# Reshaping a minibinder against a Bacteriovorax DUF1415 protein

The target is a DUF1415 domain-containing protein from an unclassified Bacteriovorax.

Target sequence: MDKKLSPLELSKYWLEEVVIGLNLCPFARIPYQNGLVRLIENETTLESDQLSFFLDELEYLQQTPAASLSTTLIVFSNDTNDFEDFNDFVGLCEDMLIESDLEEHFQLVAFHPHFVFEDKDSLHRSNWVGRSPFPTIHILRNAEIEIALASYTDLIGISARNEGNLLSLSDQEFNKIFYYLK

Starting binder: MLLEEIKELFEFIVRLFKRRRNFNSRRSRKLYRKLSELYEFVEENDLSEGELIEILQEFRFILFRNARYIF

Computed backbone of the complex, before any changes:
């Protein structure tokens, strides 16, 4: 029997071993360890269904105290859109935040299996900071980011340290950690 | 120095705006315009330490609202 992880199990692996394990998001460990991160799967493929799902999750996050729920990640497990098309969809979600007057409270970060920085070759390891198993929208609370960053002494250095962490991995370690990317 | 920190943050944020593909170009231009105006104000005036701290906090606030650039 082939032991294949479900989309949520694989996304949980990514959160634990990549995001937290490689310290790519220095603010993720504590909320995750405290059970305050909501990881939820959307199996739909139609943009209107995906947008409705996003709006429902945004409302739930808005109505739930931060002490009970810090942040939400929506995993689009059946979305086959390339990175550019997924980016456009995330832009629609950001427009909805603005139209709802919620951009003061929330912001979005996108992850995608083929994430690429504008200024990097697609094979450059810095891109792996954003390469999740599935297209994923992360809904963050601005107030929590402000608190987390207020205690952080080197904001400018975060992206450089992420790039350095990825570049320092041996090929064997890199391929093992990122086995979910082909 | 506070001036050097403000310059470093401005240059960092500008570099990050250039790196991201999933950014709404209208929103990106609006944020860049705001940052550029603040930076020009710092360069054109002989600001007190208190004024420089306020501007530094504004730059940090803009960065905090755009966490996708930090990571």
């Amino acid at each position: 029997m082939d032991k294949k992880l479900s989309p949520l199990e694989l996304s949980k692996y990514w959160l634990e071993e990549v995001v937290i394990g490689l310290n790519l998001c220095p603010f993720a460990r504590i909320p995750y360890q405290n059970g305050l991160v909501r990881l939820i799967e959307n199996e739909t493929t139609l943009e209107s269904d995906q947008l409705s799902f996003f709006l429902d999750e945004l409302e739930y996050l808005q109505q739930t105290p931060a002490a009970s729920l810090s942040t939400t990640l929506i995993v689009f497990s059946n979305d086959t859109n390339d990175f550019e098309d997924f980016n456009d969809f995330v832009g629609l979600c950001e427009d909805m935040l603005i139209e709802s007057d919620l951009e003061e409270h929330f912001q979005l970060v996108a992850f995608h299996p083929h994430f690429v920085f504008e200024d990097k070759d697609s094979l450059h390891r810095s891109n792996w900071v954003g390469r999740s198993p599935f297209p994923t929208i992360h809904i963050l609370r601005n107030a929590e980011i402000e608190i987390a960053l207020a205690s952080y002494t080197d904001l400018i250095g975060i992206s450089a340290r992420n790039e350095g962490n990825l570049l320092s991995l041996s090929d064997q370690e890199f391929n093992k950690i990122f086995y979910y990317l082909k | 120095m506070l001036l050097e920190e403000i310059k470093e943050l401005f240059e960092f944020i500008v570099r990050l705006f250039k790196r991201r593909r999933n950014f709404n170009s209208r929103r990106s231009r609006k944020l860049y315009r705001k940052l550029s105006e603040l930076y020009e104000f710092v360069e054109e005036n002989d600001l007190s330490e208190g004024e420089l701290i306020e501007i530094l906090q504004e730059f940090r606030f803009i960065l905090f609202r755009n966490a996708r650039y930090i990571f």

Every structure and binding outcome here comes from computation, with no experimental measurement behind it.

## Helix 1 and the C-terminal region

Step 1 pairs L9->A with R65->Q in the binder. L9 rests against target I156, while R65 contacts target E104 and N142 and forms a salt bridge with E146. Predicted target engagement is reduced relative to the starting design, which remains the running best. The model finds no reliable placement for the variant. Losing either a hydrophobic contact or a positive charge beside glutamates could be responsible.

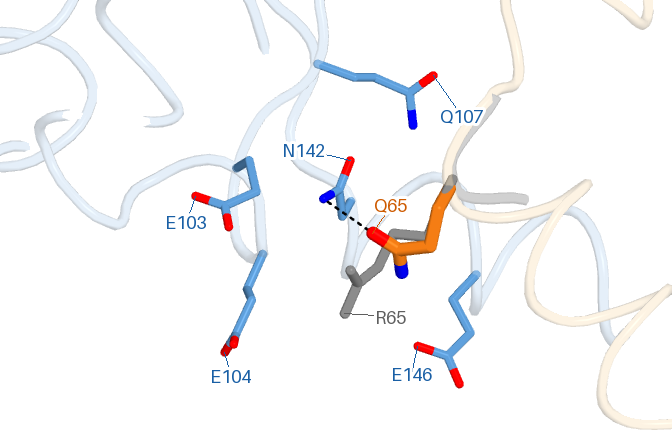
R65->Q near target E104, N142 and E146, with the old side chain in gray, the new one in orange and target residues in blue. Dashes in these pictures mark polar contacts in a single prediction; the description keeps to bonds found in a majority of the models.

Step 2 combines S28->A, F64->Y and F71->Y. S28 has no stable contact. F64 lies against target E146, L149 and L155, and F71 against target C25, P26, F27 and I158. Predicted affinity turns out higher, and all three are carried forward. Y64 keeps E146 and L149, Y71 shifts toward target F111 and V129, and binder R27 reaches target E94. Tyrosine preserves aromatic packing while tolerating polar surroundings, which may help, though no single substitution can be credited.

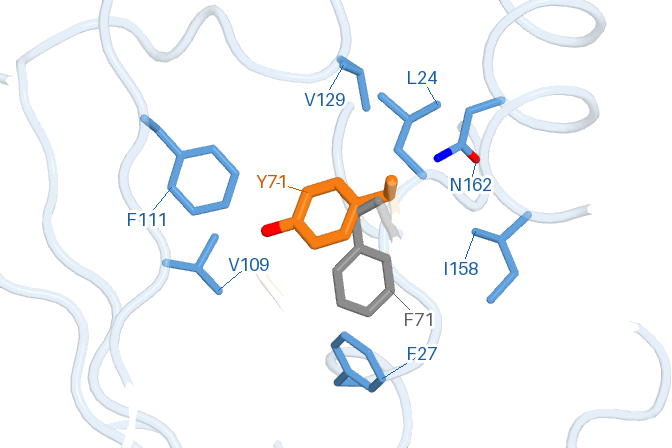
F71->Y among target F27, F111, V129 and I158.

## The end of helix 1 and the adjoining loop

Step 3 makes R19->I and R65->N. R19 touches target F117 and D119 and shares a backbone hydrogen bond with E118; R65 now forms its salt bridge with target E104. According to the model, the pair sharply decreases binding and is dropped. No dependable pose emerges, plausibly because both substitutions remove positive charge facing an acidic surface.

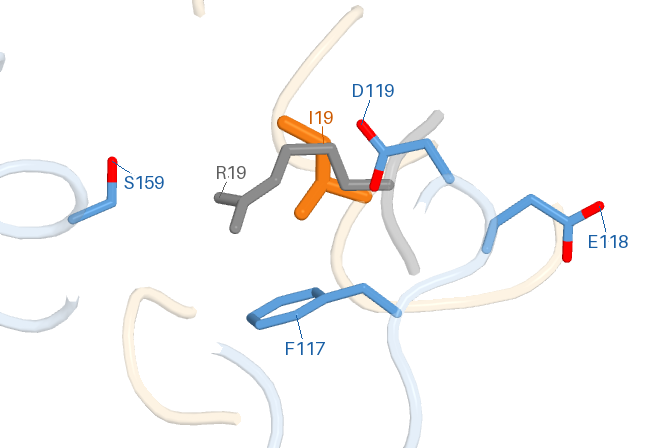
R19->I, overlaid on the earlier design's pose, with target F117, E118, D119 and S159.

Step 4 is R20->H alone, at a loop position that leans on target F115 and F117. Predicted binding goes up, making this the running best. H20 retains only F117. A compact ring may suit that aromatic neighbor better than a long, flexible cation, although the contacts do not establish why.

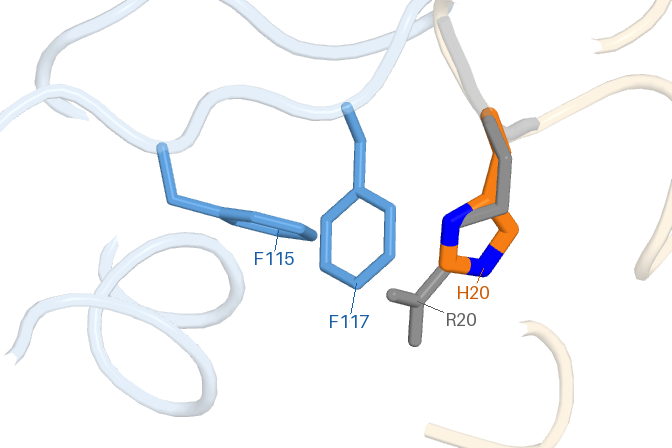
R20->H beside target F115 and F117.

Step 5 tries E8->I and H20->A. E8 makes no lasting contact, and H20 sits against target F117. Modelled engagement falls below the running best, so neither is kept. I8 only grazes target I156, and A20 trades F117 for a faint touch on target E118. The missing ring is a likely cause, but E8->I may contribute.

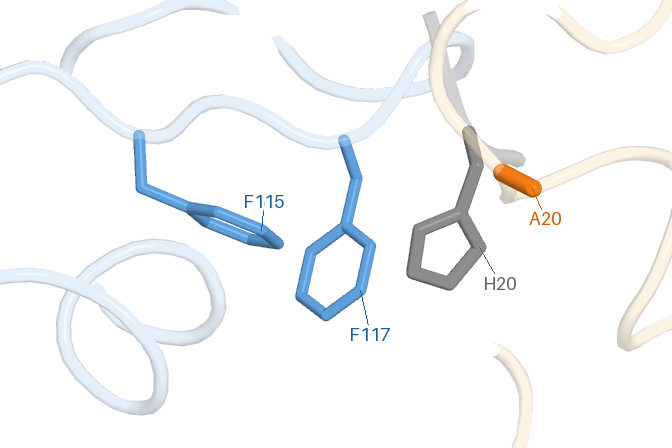
H20->A beside target F115 and F117.

Step 6 makes only R19->A. Here R19 packs against target F117 and hydrogen-bonds to the E118 backbone. Computed affinity turns out much lower, and arginine stays. A19 preserves the backbone bond but loses F117, and binder A67 separates from target F27. The side chain itself evidently matters, probably through its reach and its charge near target D119.

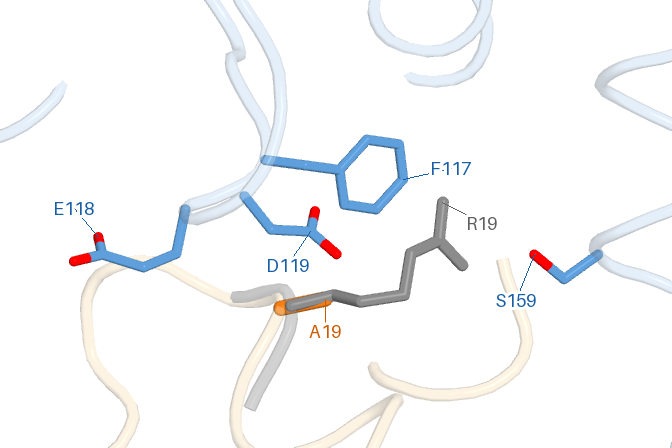
R19->A with target F117, E118, D119 and S159.

## Helix 3 and the tail

Step 7 introduces Y64->W and Y71->L. Y64 contacts target E146 and L149, with a backbone hydrogen bond to Q107. Y71 nestles among target C25, F27, V109, F111 and V129. The model indicates decreased binding, and both tyrosines stay. W64 loses the Q107 bond, L71 reaches only C25, and binder R65 loses its salt bridge. Tryptophan may be too bulky for its site, or leucine too small for the tail's pocket.

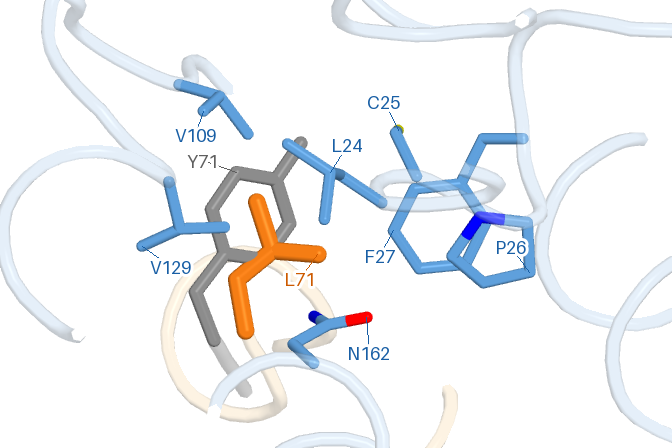
Y71->L near target C25, F27, V109 and V129.

Step 8 pairs G50->E with I70->L. G50, in helix 3, has no steady partner, while I70 touches target I158. Binding is predicted to rise, and both are adopted. L70 moves onto target L155, and binder F23 picks up target N87, V90 and G91. E50 makes no steady contact either, but replacing glycine could stabilize the helix. Either substitution might supply the gain.

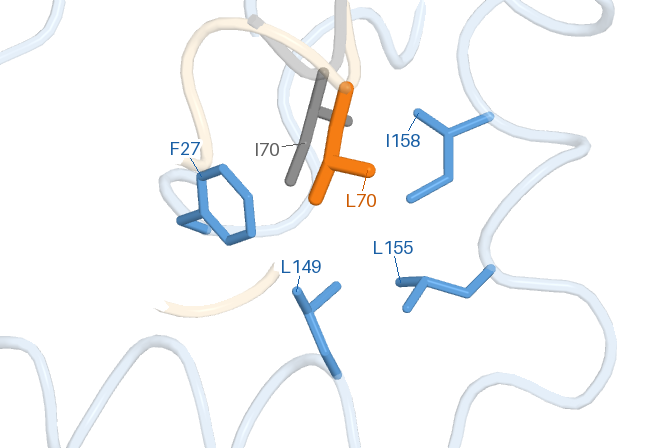
I70->L among target F27, L149, L155 and I158.

Step 9 makes F12->S and R68->G, at positions touching target I156 and V109, respectively. Predicted engagement improves, giving a new running best. S12 still meets I156, while G68 just brushes target Q107 and V109. Binder R19 gains a salt bridge to target D119 and a hydrogen bond to S159, and binder R26 pairs with target E99, though F23 loses its contacts. Smaller side chains and a more flexible tail may let the binder settle differently.

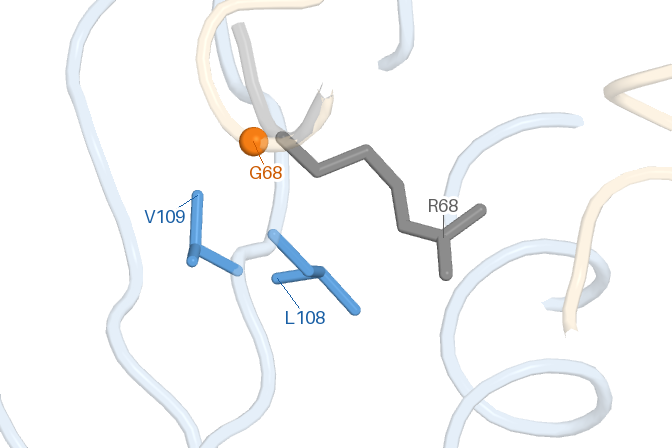
R68->G beside target L108 and V109.

## Around the start of helix 2

Step 10 is R27->K, where the arginine lies against target E94. Expected affinity is essentially unchanged, so the running best keeps R27. Lysine holds the same contact, suggesting that either long cation serves here. Binder R60 loses a hydrogen bond to the target L149 backbone at no evident net cost.

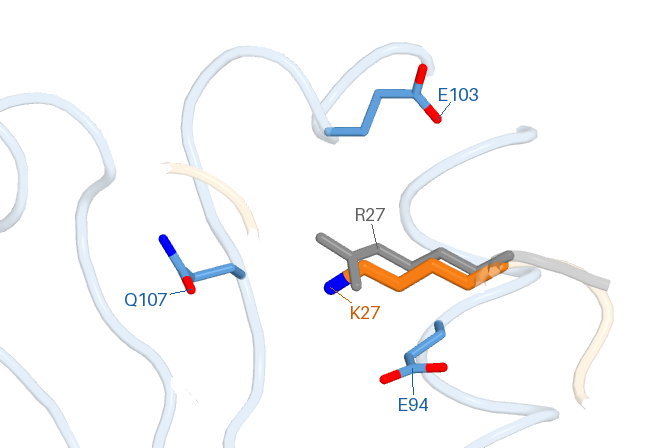
R27->K with target E94, E103 and Q107.

Step 11 combines M1->S and N24->K, neither at a position in steady contact with the target. According to the model, binding increases, and both are retained. The new residues also lack stable partners. Nearby, binder N22 meets target N87, S25 hydrogen-bonds to target E94, and R27 reaches target I98, while binder L9 and S12 leave target I156. Added positive charge may suit this acidic face, but the contacts offer no direct explanation.

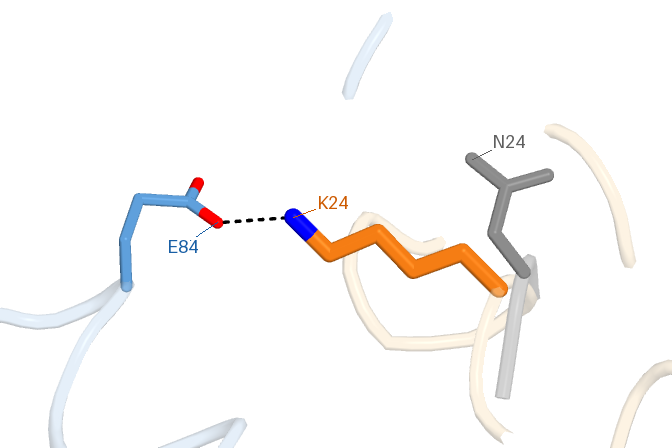
N24->K with target E84.

## The central arginines and the tail pocket

Step 12 makes R19->M and R21->M. R19 engages target F117, E118, D119 and S159. R21 lies along target F83 and V116 and forms salt bridges with E84 and E118. Predicted binding drops steeply, and the pair is discarded. The variant has no convincing docked position. Methionine offers length without charge, so nonpolar packing alone seems insufficient at one or both sites.

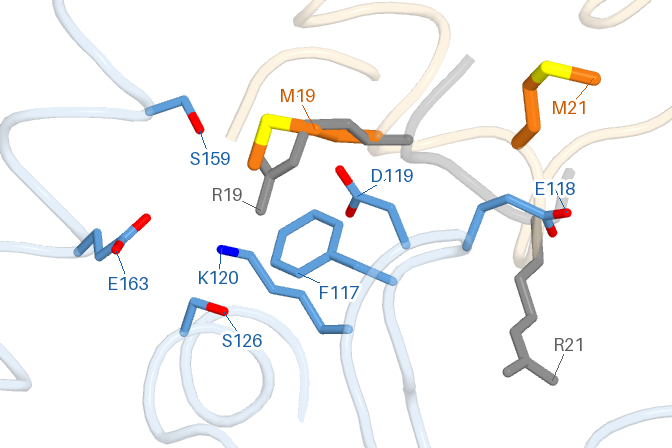
R19->M and R21->M, with target F117, E118, D119 and S159.

Step 13 tries R26->E and Y71->R. R26 now only skims target D95. Y71 packs against target F111 and V129, and its backbone hydrogen-bonds to S159. Modelled engagement is greatly reduced, leaving the running best in place. The model cannot place this binder with confidence. Glutamate may be repelled by the acidic surface, and arginine is probably a poor match for a hydrophobic pocket.

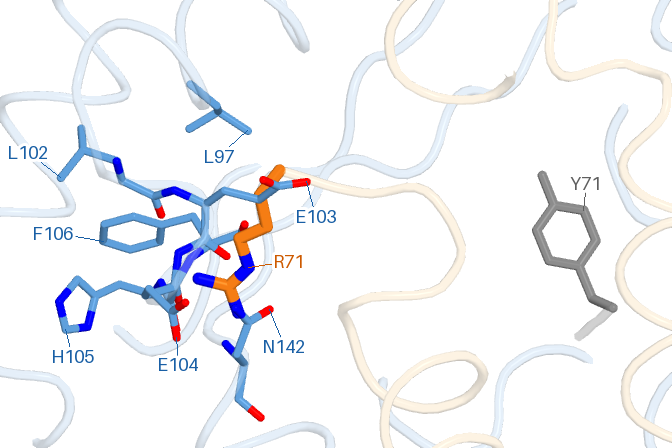
Y71->R, overlaid on the earlier design's pose, with target L97, L102, E103, E104 and F106.

## The helices beside target L155 and I156

Step 14 pairs I13->W with R19->L. I13 lightly touches target I156, and R19 holds its network around target F117, D119 and S159. Predicted affinity turns out far lower, and neither is kept. Again there is no trustworthy pose. Tryptophan could crowd helix 1, but the result also matches every other replacement of R19.

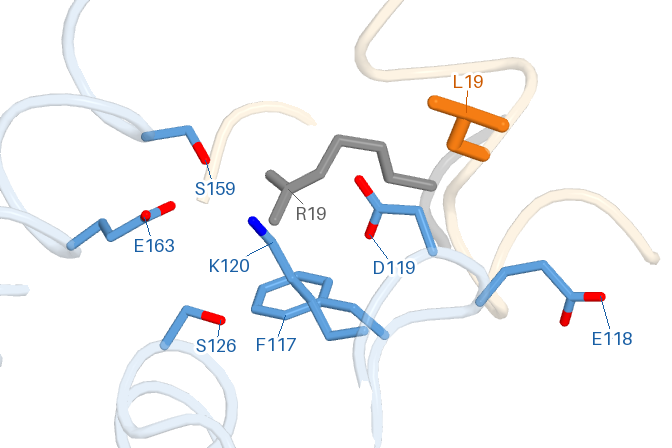
R19->L with target F117, E118, D119 and S159.

Step 15 is L9->P, at a helix 1 residue that scarcely reaches target I156. The model predicts a large decrease in binding, so leucine stays. No reliable complex forms. With so little direct contact to lose, the likely cause is structural: proline disrupts helices, and L9 may also support the binder's fold.

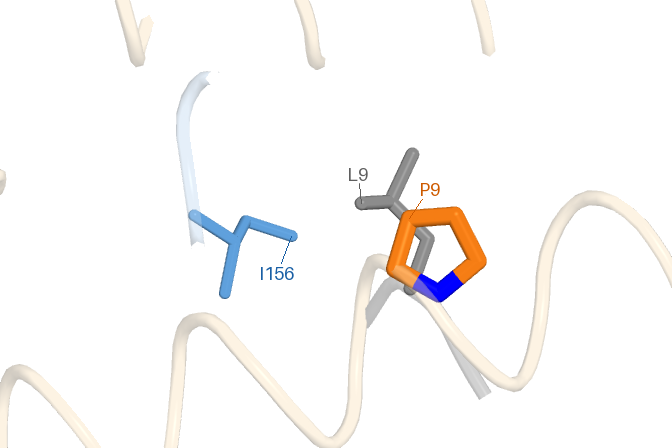
L9->P with target I156.

Step 16 makes L16->R and Y64->E. L16 rests on target I156, and Y64 covers target E146, L149 and L155. Computed binding goes down sharply, and both are rejected. R16 adds hydrogen bonds to target I156 and S159, but binder R19 loses its S159 bond and its packing against D119. E64 gives up the leucines and puts negative charge beside E146. Repulsion and lost packing probably outweigh the new bonds.

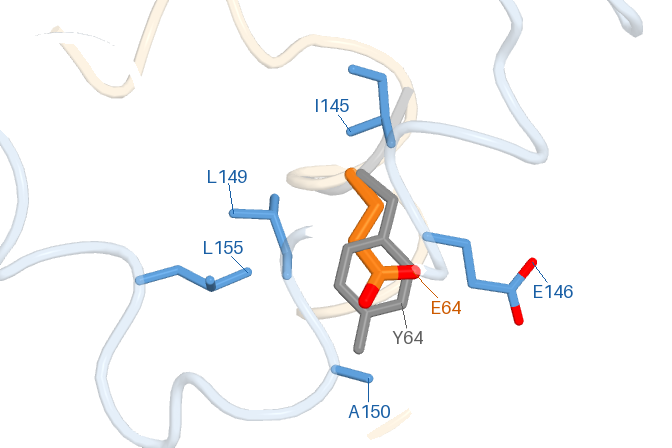
Y64->E near target E146, L149 and L155.

## What the target asks of a binder

The best design is the one from step 11, with a confidently modelled interface and predicted binding far better than the start. It carries M1->S, F12->S, R20->H, N24->K, S28->A, G50->E, F64->Y, R68->G, I70->L and F71->Y.

Final binder: SLLEEIKELFESIVRLFKRHRNFKSRRARKLYRKLSELYEFVEENDLSEEELIEILQEFRFILYRNAGYLY

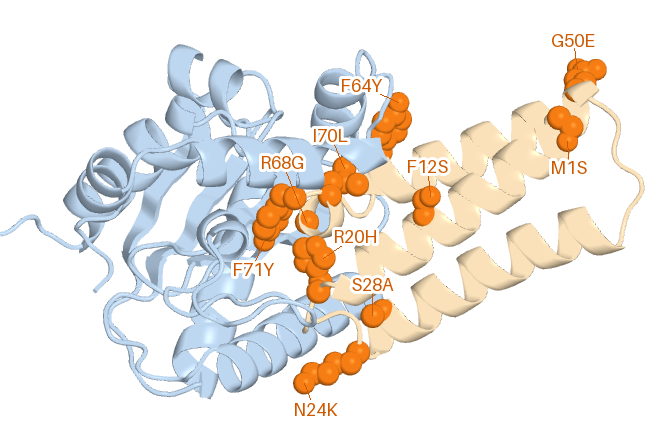
The final complex, with the target in pale blue, the binder in pale orange and side chains that differ from the start as orange spheres.

The predictions favor positive side chains facing the target's acidic patches. The clearest case is binder R19, against target F117 and D119. R21 pairs with target E84 and E118, and R65 with target E104, though neither was changed alone. Binder position 27, by target E94, accepts arginine or lysine.

They also favor rings at selected sites: histidine at binder position 20 against target F117, tyrosine at 64 over target L149 and L155, and tyrosine at 71 against target F111 and V129. Binder L16, L63 and L70 cover the hydrophobic stretch around target L155, I156 and I158. Positions 12 and 68 tolerate small residues.

The predictions argue against nonpolar replacements for R19 and proline within helix 1. With less certainty, since these came in combinations, they also discourage neutralizing R21 or R65, placing glutamate near the target's acids, enlarging Y64, and replacing the ring at 71 with leucine or arginine.